The target was the bacterial sulfur carrier protein ThiS.

Target sequence: MMTANNGETTGHYPTTTVNGEPYDPSGNETILDLVSARIGKTLRADGRTVDGSPLGIAVAINGAVIRRAQWAATPVRGVIDVVTAVQGG

Starting binder sequence: GNSALEGASPEQTDRFARTVLEAIRMGEPIEKELIAEALRHYDELYRRGLGSRRILERLRRAYAAA

Here is the predicted structure of the unmutated complex.
Amino acid sequence: MMTANNGETTGHYPTTTVNGEPYDPSGNETILDLVSARIGKTLRADGRTVDGSPLGIAVAINGAVIRRAQWAATPVRGVIDVVTAVQGG
Amino acid sequence: GNSALEGASPEQTDRFARTVLEAIRMGEPIEKELIAEALRHYDELYRRGLGSRRILERLRRAYAAA
Repeated sequence: MMTANNGETTGHYPTTTVNGEPYDPSGNETILDLVSARIGKTLRADGRTVDGSPLGIAVAINGAVIRRAQWAATPVRGVIDVVTAVQGG
Repeated sequence: GNSALEGASPEQTDRFARTVLEAIRMGEPIEKELIAEALRHYDELYRRGLGSRRILERLRRAYAAA
């Protein structure tokens, strides 16, 4: 990376956070991809698990909740909160 | 591991609870377990003299209705 230190708000990057931590999304990563990776499960385009069960997860970007049906069409960008009841193994 | 929520700050707890409530208001399918998790943490926040009674009451009603 180049020289820029003291990144105020005009840094060349990154504005994306997940649960308060900086996150560097892949080029075309969507909210569906992010959720799938975090829970270790394959999701259908409508945000359901393969067996059709809903998830105990909600996602907000910049304080606005993203409907499950929109996850596949929503880029990973902004201040993202992923709330889950599932504890990591 | 099983203590993933142990280090949550008051701000994180507040954001978690408000996100759950907004999802419910919008009609998103939210499992009772997620509401229970939000309620458990927010109840502790409130007992410490932090947080909003309004939010706690909304979580309790959501849990009872789920």

All structures and binding outcomes described here were computed, not measured in an experiment.

## Round 1: E28M

Against the starting design, E28M was predicted to leave a poorer binder. The binder's loop residue E28 had rested against target R67 and hydrogen-bonded to the backbone of target R68. Methionine only grazed target I57, V65, I66 and R68, so a useful polar contact was probably traded for very little packing. The starting sequence remained the working design.

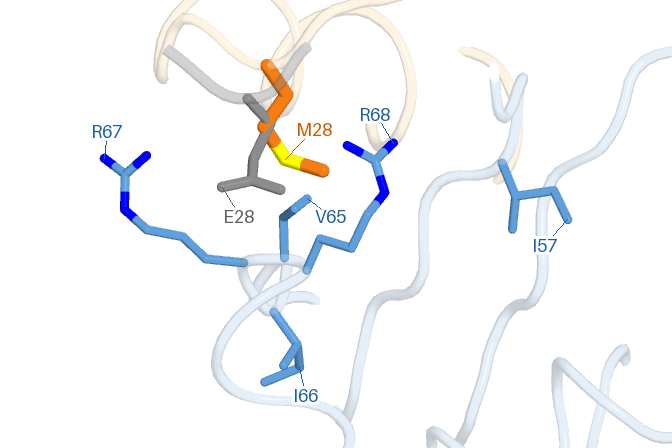
E28M, with the old side chain in gray, the new one in orange, and target I57, V65, I66, R67 and R68 in blue. Each close-up shows one of several predicted models, with close polar atoms joined by dashes; only those that persist from model to model count as bonds in the text.

## Round 2: T19Y

The T19Y mutation seemed to hurt predicted binding badly and was dropped. T19, in the binder's first helix, had packed against V83 on a target strand. With tyrosine, the binder could not be placed reliably on the target. That left no new contacts to interpret, although a large ring plausibly did not fit where the compact threonine had.

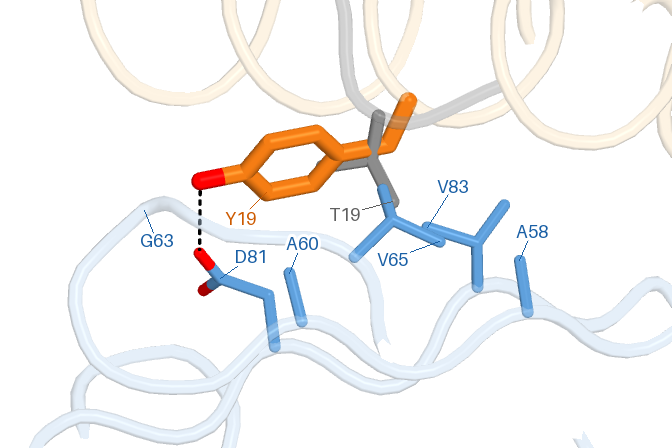
T19Y with target A58, A60, G63, V65, D81 and V83.

## Round 3: M26W

For M26W, predicted binding was sharply down, and methionine stayed. From the binder's first helix, M26 had lain against target V65 and R67, with a backbone hydrogen bond to R67. The tryptophan variant gave no trustworthy bound arrangement. A flexible methionine can adapt to a surface in ways that a rigid double ring cannot, which may explain the difference.

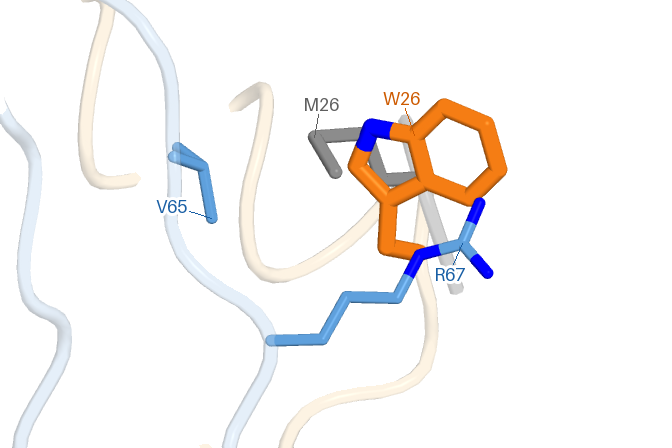
M26W with target V65 and R67.

## Round 4: E33F

E33F was evaluated for its effect on binding, and the prediction was strongly favorable. In the binder's second helix, E33 had hardly reached target A85, whereas phenylalanine packed against it. Binder I30 also gained packing with target I57, and binder E31 formed a backbone-to-backbone hydrogen bond with target G56.

A nonpolar ring probably suited the alanine's methyl group better than a carboxylate, which is costly to remove from water. E33F entered the working design.

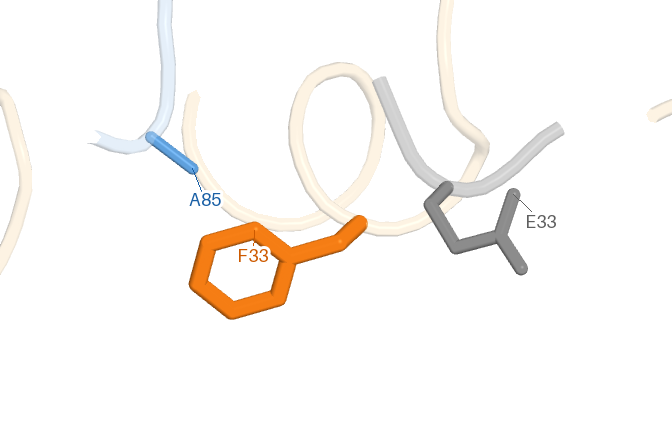
E33F with target A85.

## Round 5: K32R

K32R was probably a neutral change for predicted binding and was not kept. Neither positively charged side chain made a lasting target contact from this site in the binder's second helix. Changes elsewhere may have cancelled out: among them, binder F16 gained packing with target T84, while binder E28 lost a salt bridge to target R68.

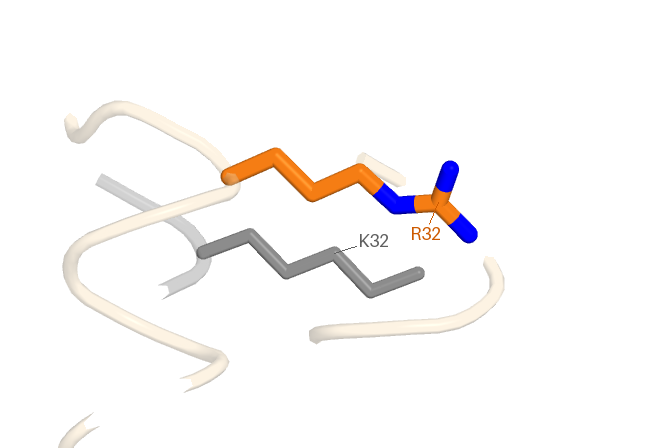
K32R, with no target residue close enough to be drawn.

## Round 6: A23I

Compared with the working design, A23I was predicted to give a far poorer binder and was discarded. A23, in the binder's first helix, had sat against target V65, and the isoleucine variant could not be docked with confidence. When a side chain as short as alanine already touches the target, there may be no room for a larger, branched one.

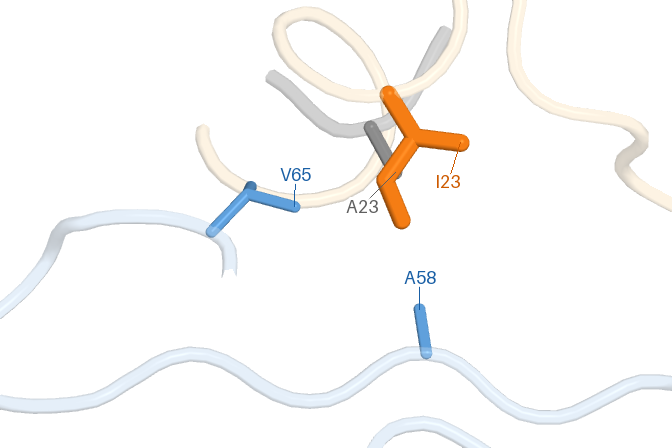
A23I with target A58 and V65.

## Round 7: N2P

The N2P mutation appeared to help modelled binding and joined E33F in the working design. Neither asparagine nor proline held a steady target contact from this position in the binder's N-terminal loop, so contacts did not explain the gain. Proline restricts backbone rotation and may have made the loop less floppy.

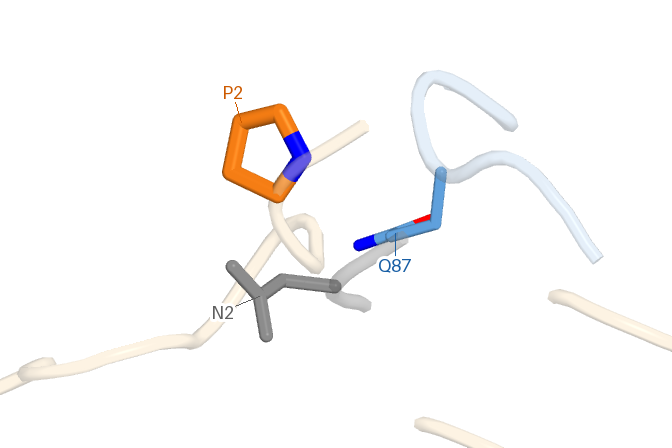
N2P with target Q87.

## Round 8: F16V

With F16V, computed binding was down, so phenylalanine was retained. Both residues packed against target V83 from the binder's first helix, but the surroundings changed. Despite some gains elsewhere, binder V20 and I30 lost their packing with target V83 and I57, respectively, and binder E28 lost its salt bridge to target R68. Valine may have been too small to seat the helix in the same way.

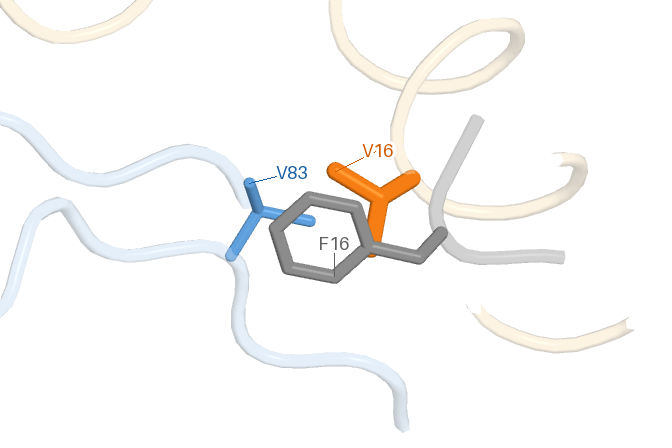
F16V with target V83.

## Round 9: Q12K

The predicted effect of Q12K on binding was strongly unfavorable, and it was set aside. Q12, in the binder's first helix, had hydrogen-bonded to the backbone of target loop residue N19. Lysine only brushed that residue, and binder I30 lost contact with target A58. The glutamine amide likely offered a reach and geometry that the longer, charged lysine could not reproduce.

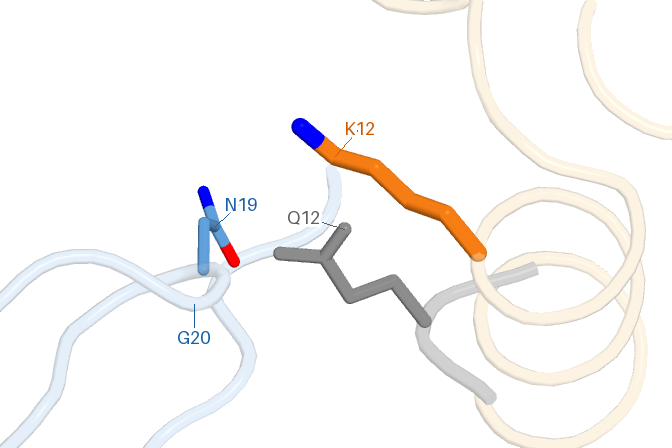
Q12K with target N19 and G20.

## Round 10: P2Y

P2Y probably made a worse binder, according to the prediction, and proline stayed. Binder P2 had no persistent target contact, and tyrosine added only a glancing one with target V86. Proline had now outranked both asparagine and tyrosine, consistent with this position mattering through loop shape more than through direct contact.

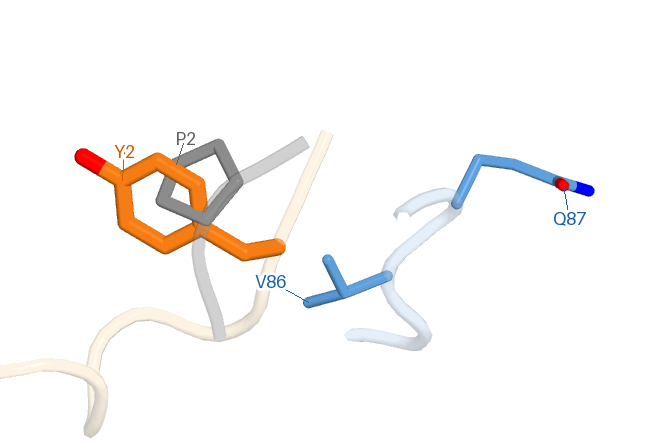
P2Y with target V86 and Q87.

## Round 11: L5F

Against the working design, L5F was predicted to yield a better binder. L5, in the binder's N-terminal loop, had made no stable target contact. Phenylalanine packed against target V83, and the binder shifted on the target. Binder A4 now also met target V83 and made backbone hydrogen bonds with target T84.

In exchange, binder V20 and I30 lost packing with target V83 and I57, and the salt bridge from binder E28 to target R68 disappeared. Anchoring the loop on the target strand apparently outweighed these losses. L5F was carried forward with N2P+E33F.

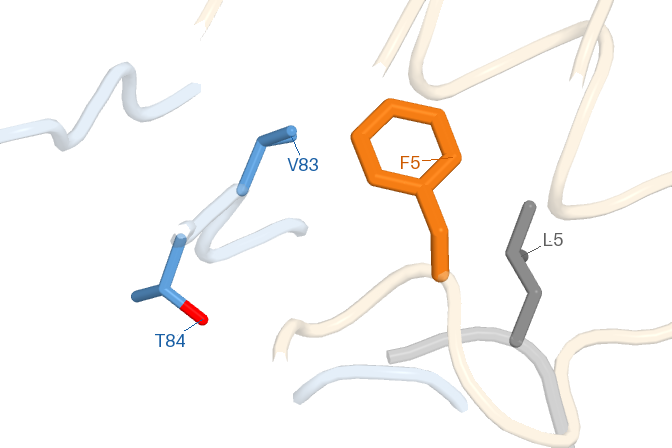
L5F with target V83 and T84.

## Round 12: F16W

The F16W mutation seemed to do little to predicted binding and was not adopted. Like binder F16, tryptophan packed against target N19, D81 and V83, and it added a hydrogen bond to D81. Together with the valine result, this suggested that aromatic bulk mattered most here. An extra hydrogen bond need not pay, because both partners give up bonds to water.

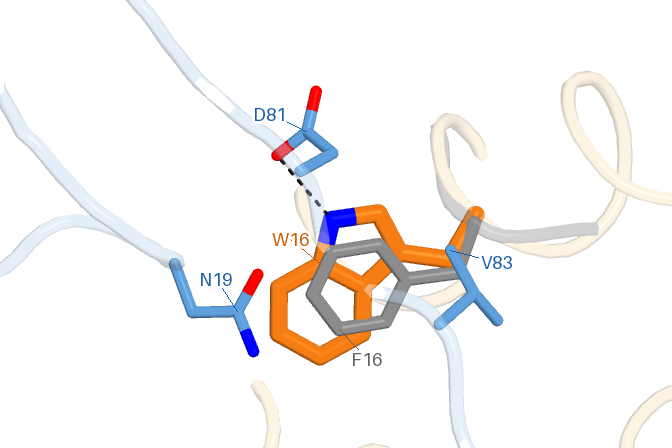
F16W with target N19, D81 and V83.

## Round 13: F33H

For F33H, expected binding was down, and the working design was unchanged. By this stage binder F33 lay across target P54, G56, A85, V86 and Q87, whereas histidine kept only A85. Some contacts lost in round 11 returned, but binder A4 lost a hydrogen bond to target T84, and binder E31 lost contacts with target P54 and L55. The smaller, more polar ring probably covered these target loops less well.

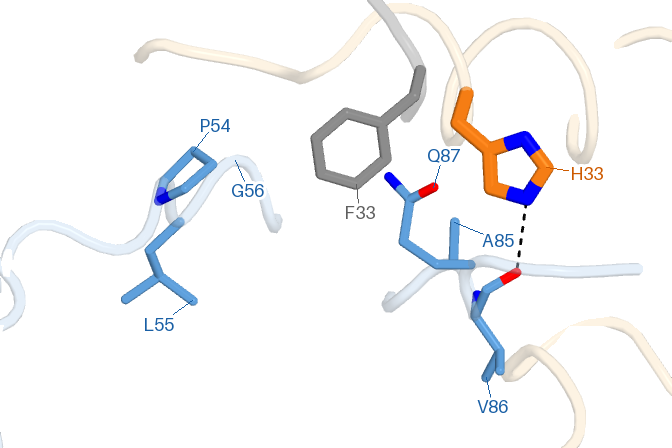
F33H with target P54, L55, G56, A85, V86 and Q87.

## Round 14: A4F

When A4F was evaluated, the binding prediction was strongly unfavorable, and alanine stayed. Binder A4 had packed against target V83 while its backbone bonded to target T84. Phenylalanine kept the backbone-to-backbone bond but lost the other hydrogen bond to T84, and it packed against target N19 and T84 instead of V83. The ring was probably too bulky for the loop's close approach to the strand.

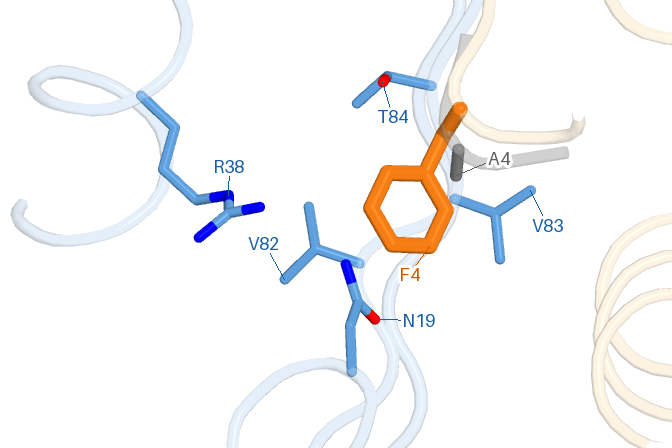
A4F with target N19, R38, V82, V83 and T84.

## Round 15: A4S

A4S was probably neutral for computed binding and was not carried forward. Serine preserved alanine's packing with target V83 and its backbone bonds to target T84. It added a side-chain hydrogen bond to the T84 backbone, and binder L34 gained packing with that same residue. Staying small seemed to preserve the fit, while the additions brought no clear benefit.

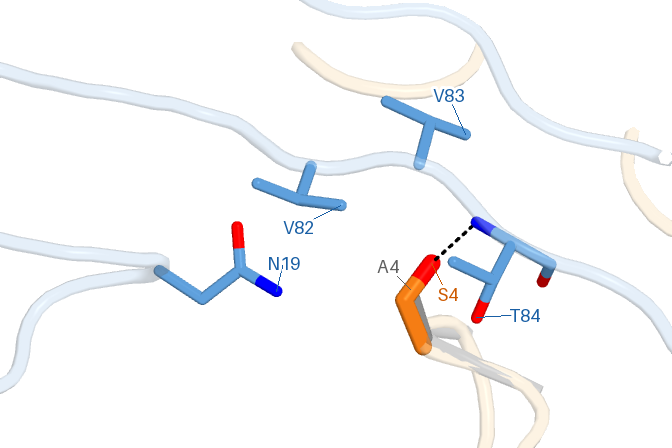
A4S with target N19, V82, V83 and T84.

## Round 16: L34I

Relative to the working design, L34I was predicted to leave a poorer binder and was dropped. From the binder's second helix, leucine had contacted target G56, I57 and A85. Isoleucine met target V83, T84 and A85, and binder E31 lost packing with target L55. Since the two side chains are isomers, branching near the backbone likely drew the packing away from target G56 and I57.

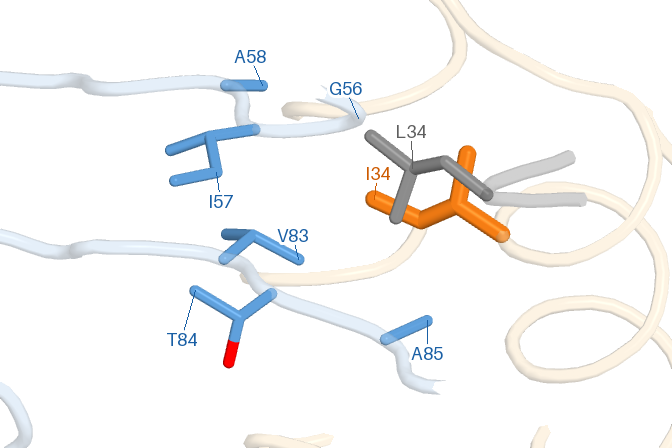
L34I with target G56, I57, A58, V83, T84 and A85.

## Round 17: G1S

The G1S mutation appeared to make no real difference to predicted binding, so glycine remained. At the binder's N-terminus, both residues merely skimmed target V86. Chain ends are often mobile, and a small hydroxyl group probably had little to contribute there.

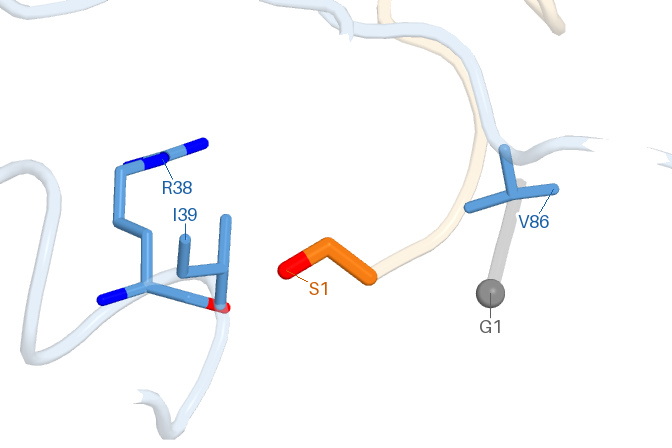
G1S with target R38, I39 and V86.

## Round 18: Q12Y

With Q12Y, modelled binding fell steeply, and glutamine was kept. Tyrosine replaced the hydrogen bond to the backbone of target N19 with packing against that residue and a bond to the backbone of target V82. Meanwhile, binder A4 lost its hold on target V83 and T84, suggesting that the ring displaced the N-terminal loop. Both replacements for binder Q12 had lost the N19 bond, a likely shared cause of their large drops.

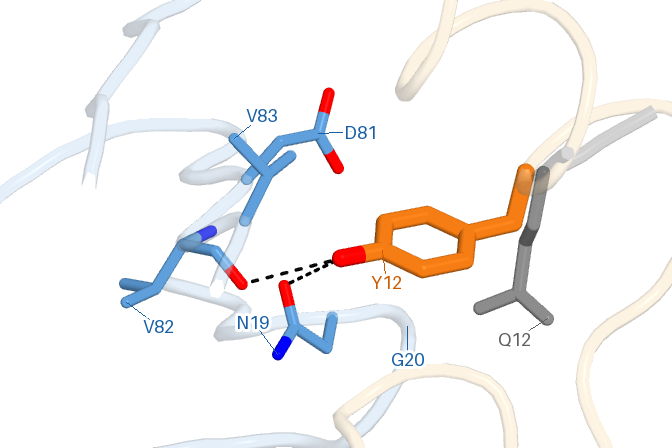
Q12Y with target N19, G20, D81, V82 and V83.

## Round 19: A4E

The computed effect of A4E on binding was unfavorable, and it was not kept. Glutamate retained alanine's packing with target V83 and backbone-to-backbone bond with target T84, and its gains included a hydrogen bond to target N19 and a salt bridge to target R38. However, the other bond to T84 disappeared, as did contacts from binder E31 to target L55 and G56. Accommodating the longer side chain probably cost more than its polar contacts returned.

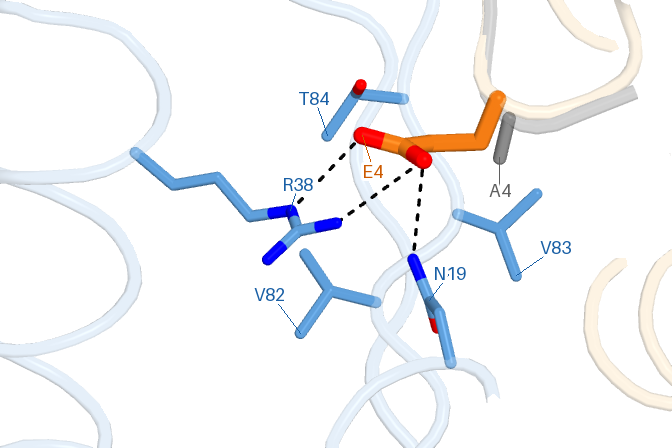
A4E with target N19, R38, V82, V83 and T84.

## The resulting design

The best design overall carried N2P+L5F+E33F. It was predicted to bind far better than the starting sequence, and its interface was modelled with confidence.

Final binder sequence: GPSAFEGASPEQTDRFARTVLEAIRMGEPIEKFLIAEALRHYDELYRRGLGSRRILERLRRAYAAA

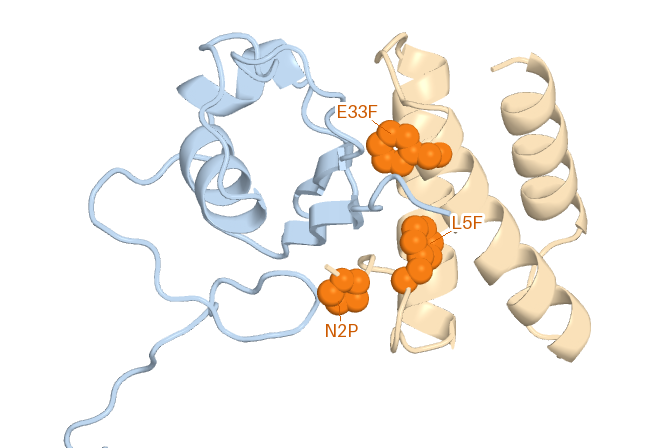
The final complex, with the target in pale blue, the binder in pale orange, and the side chains of N2P+L5F+E33F as orange spheres.

## What the predictions favored

The predictions favored nonpolar cover for target V83, supplied by binder F5, F16 and T19, and for the target loops around G56 and A85, supplied by binder F33 and L34. On the binder, phenylalanine was preferred at positions 5 and 33, a large aromatic at 16, and leucine over isoleucine at 34. Flexible methionine suited position 26, beside target V65 and R67, and proline was favored at 2 without a steady contact.

The favored polar side chains included binder Q12 and E28, which bonded to the target backbone at N19 and R68, respectively. Binder R15 formed a salt bridge with target D81, and binder E31 bonded to the backbone of target L55 and G56, although neither position was varied.

The predictions argued against replacing binder Q12 or E28, shrinking F16, or making F33 more polar. They also disfavored added bulk where the binder already lay close to the target, preferring alanine or serine at position 4, threonine over tyrosine at 19, alanine over isoleucine at 23, and methionine over tryptophan at 26.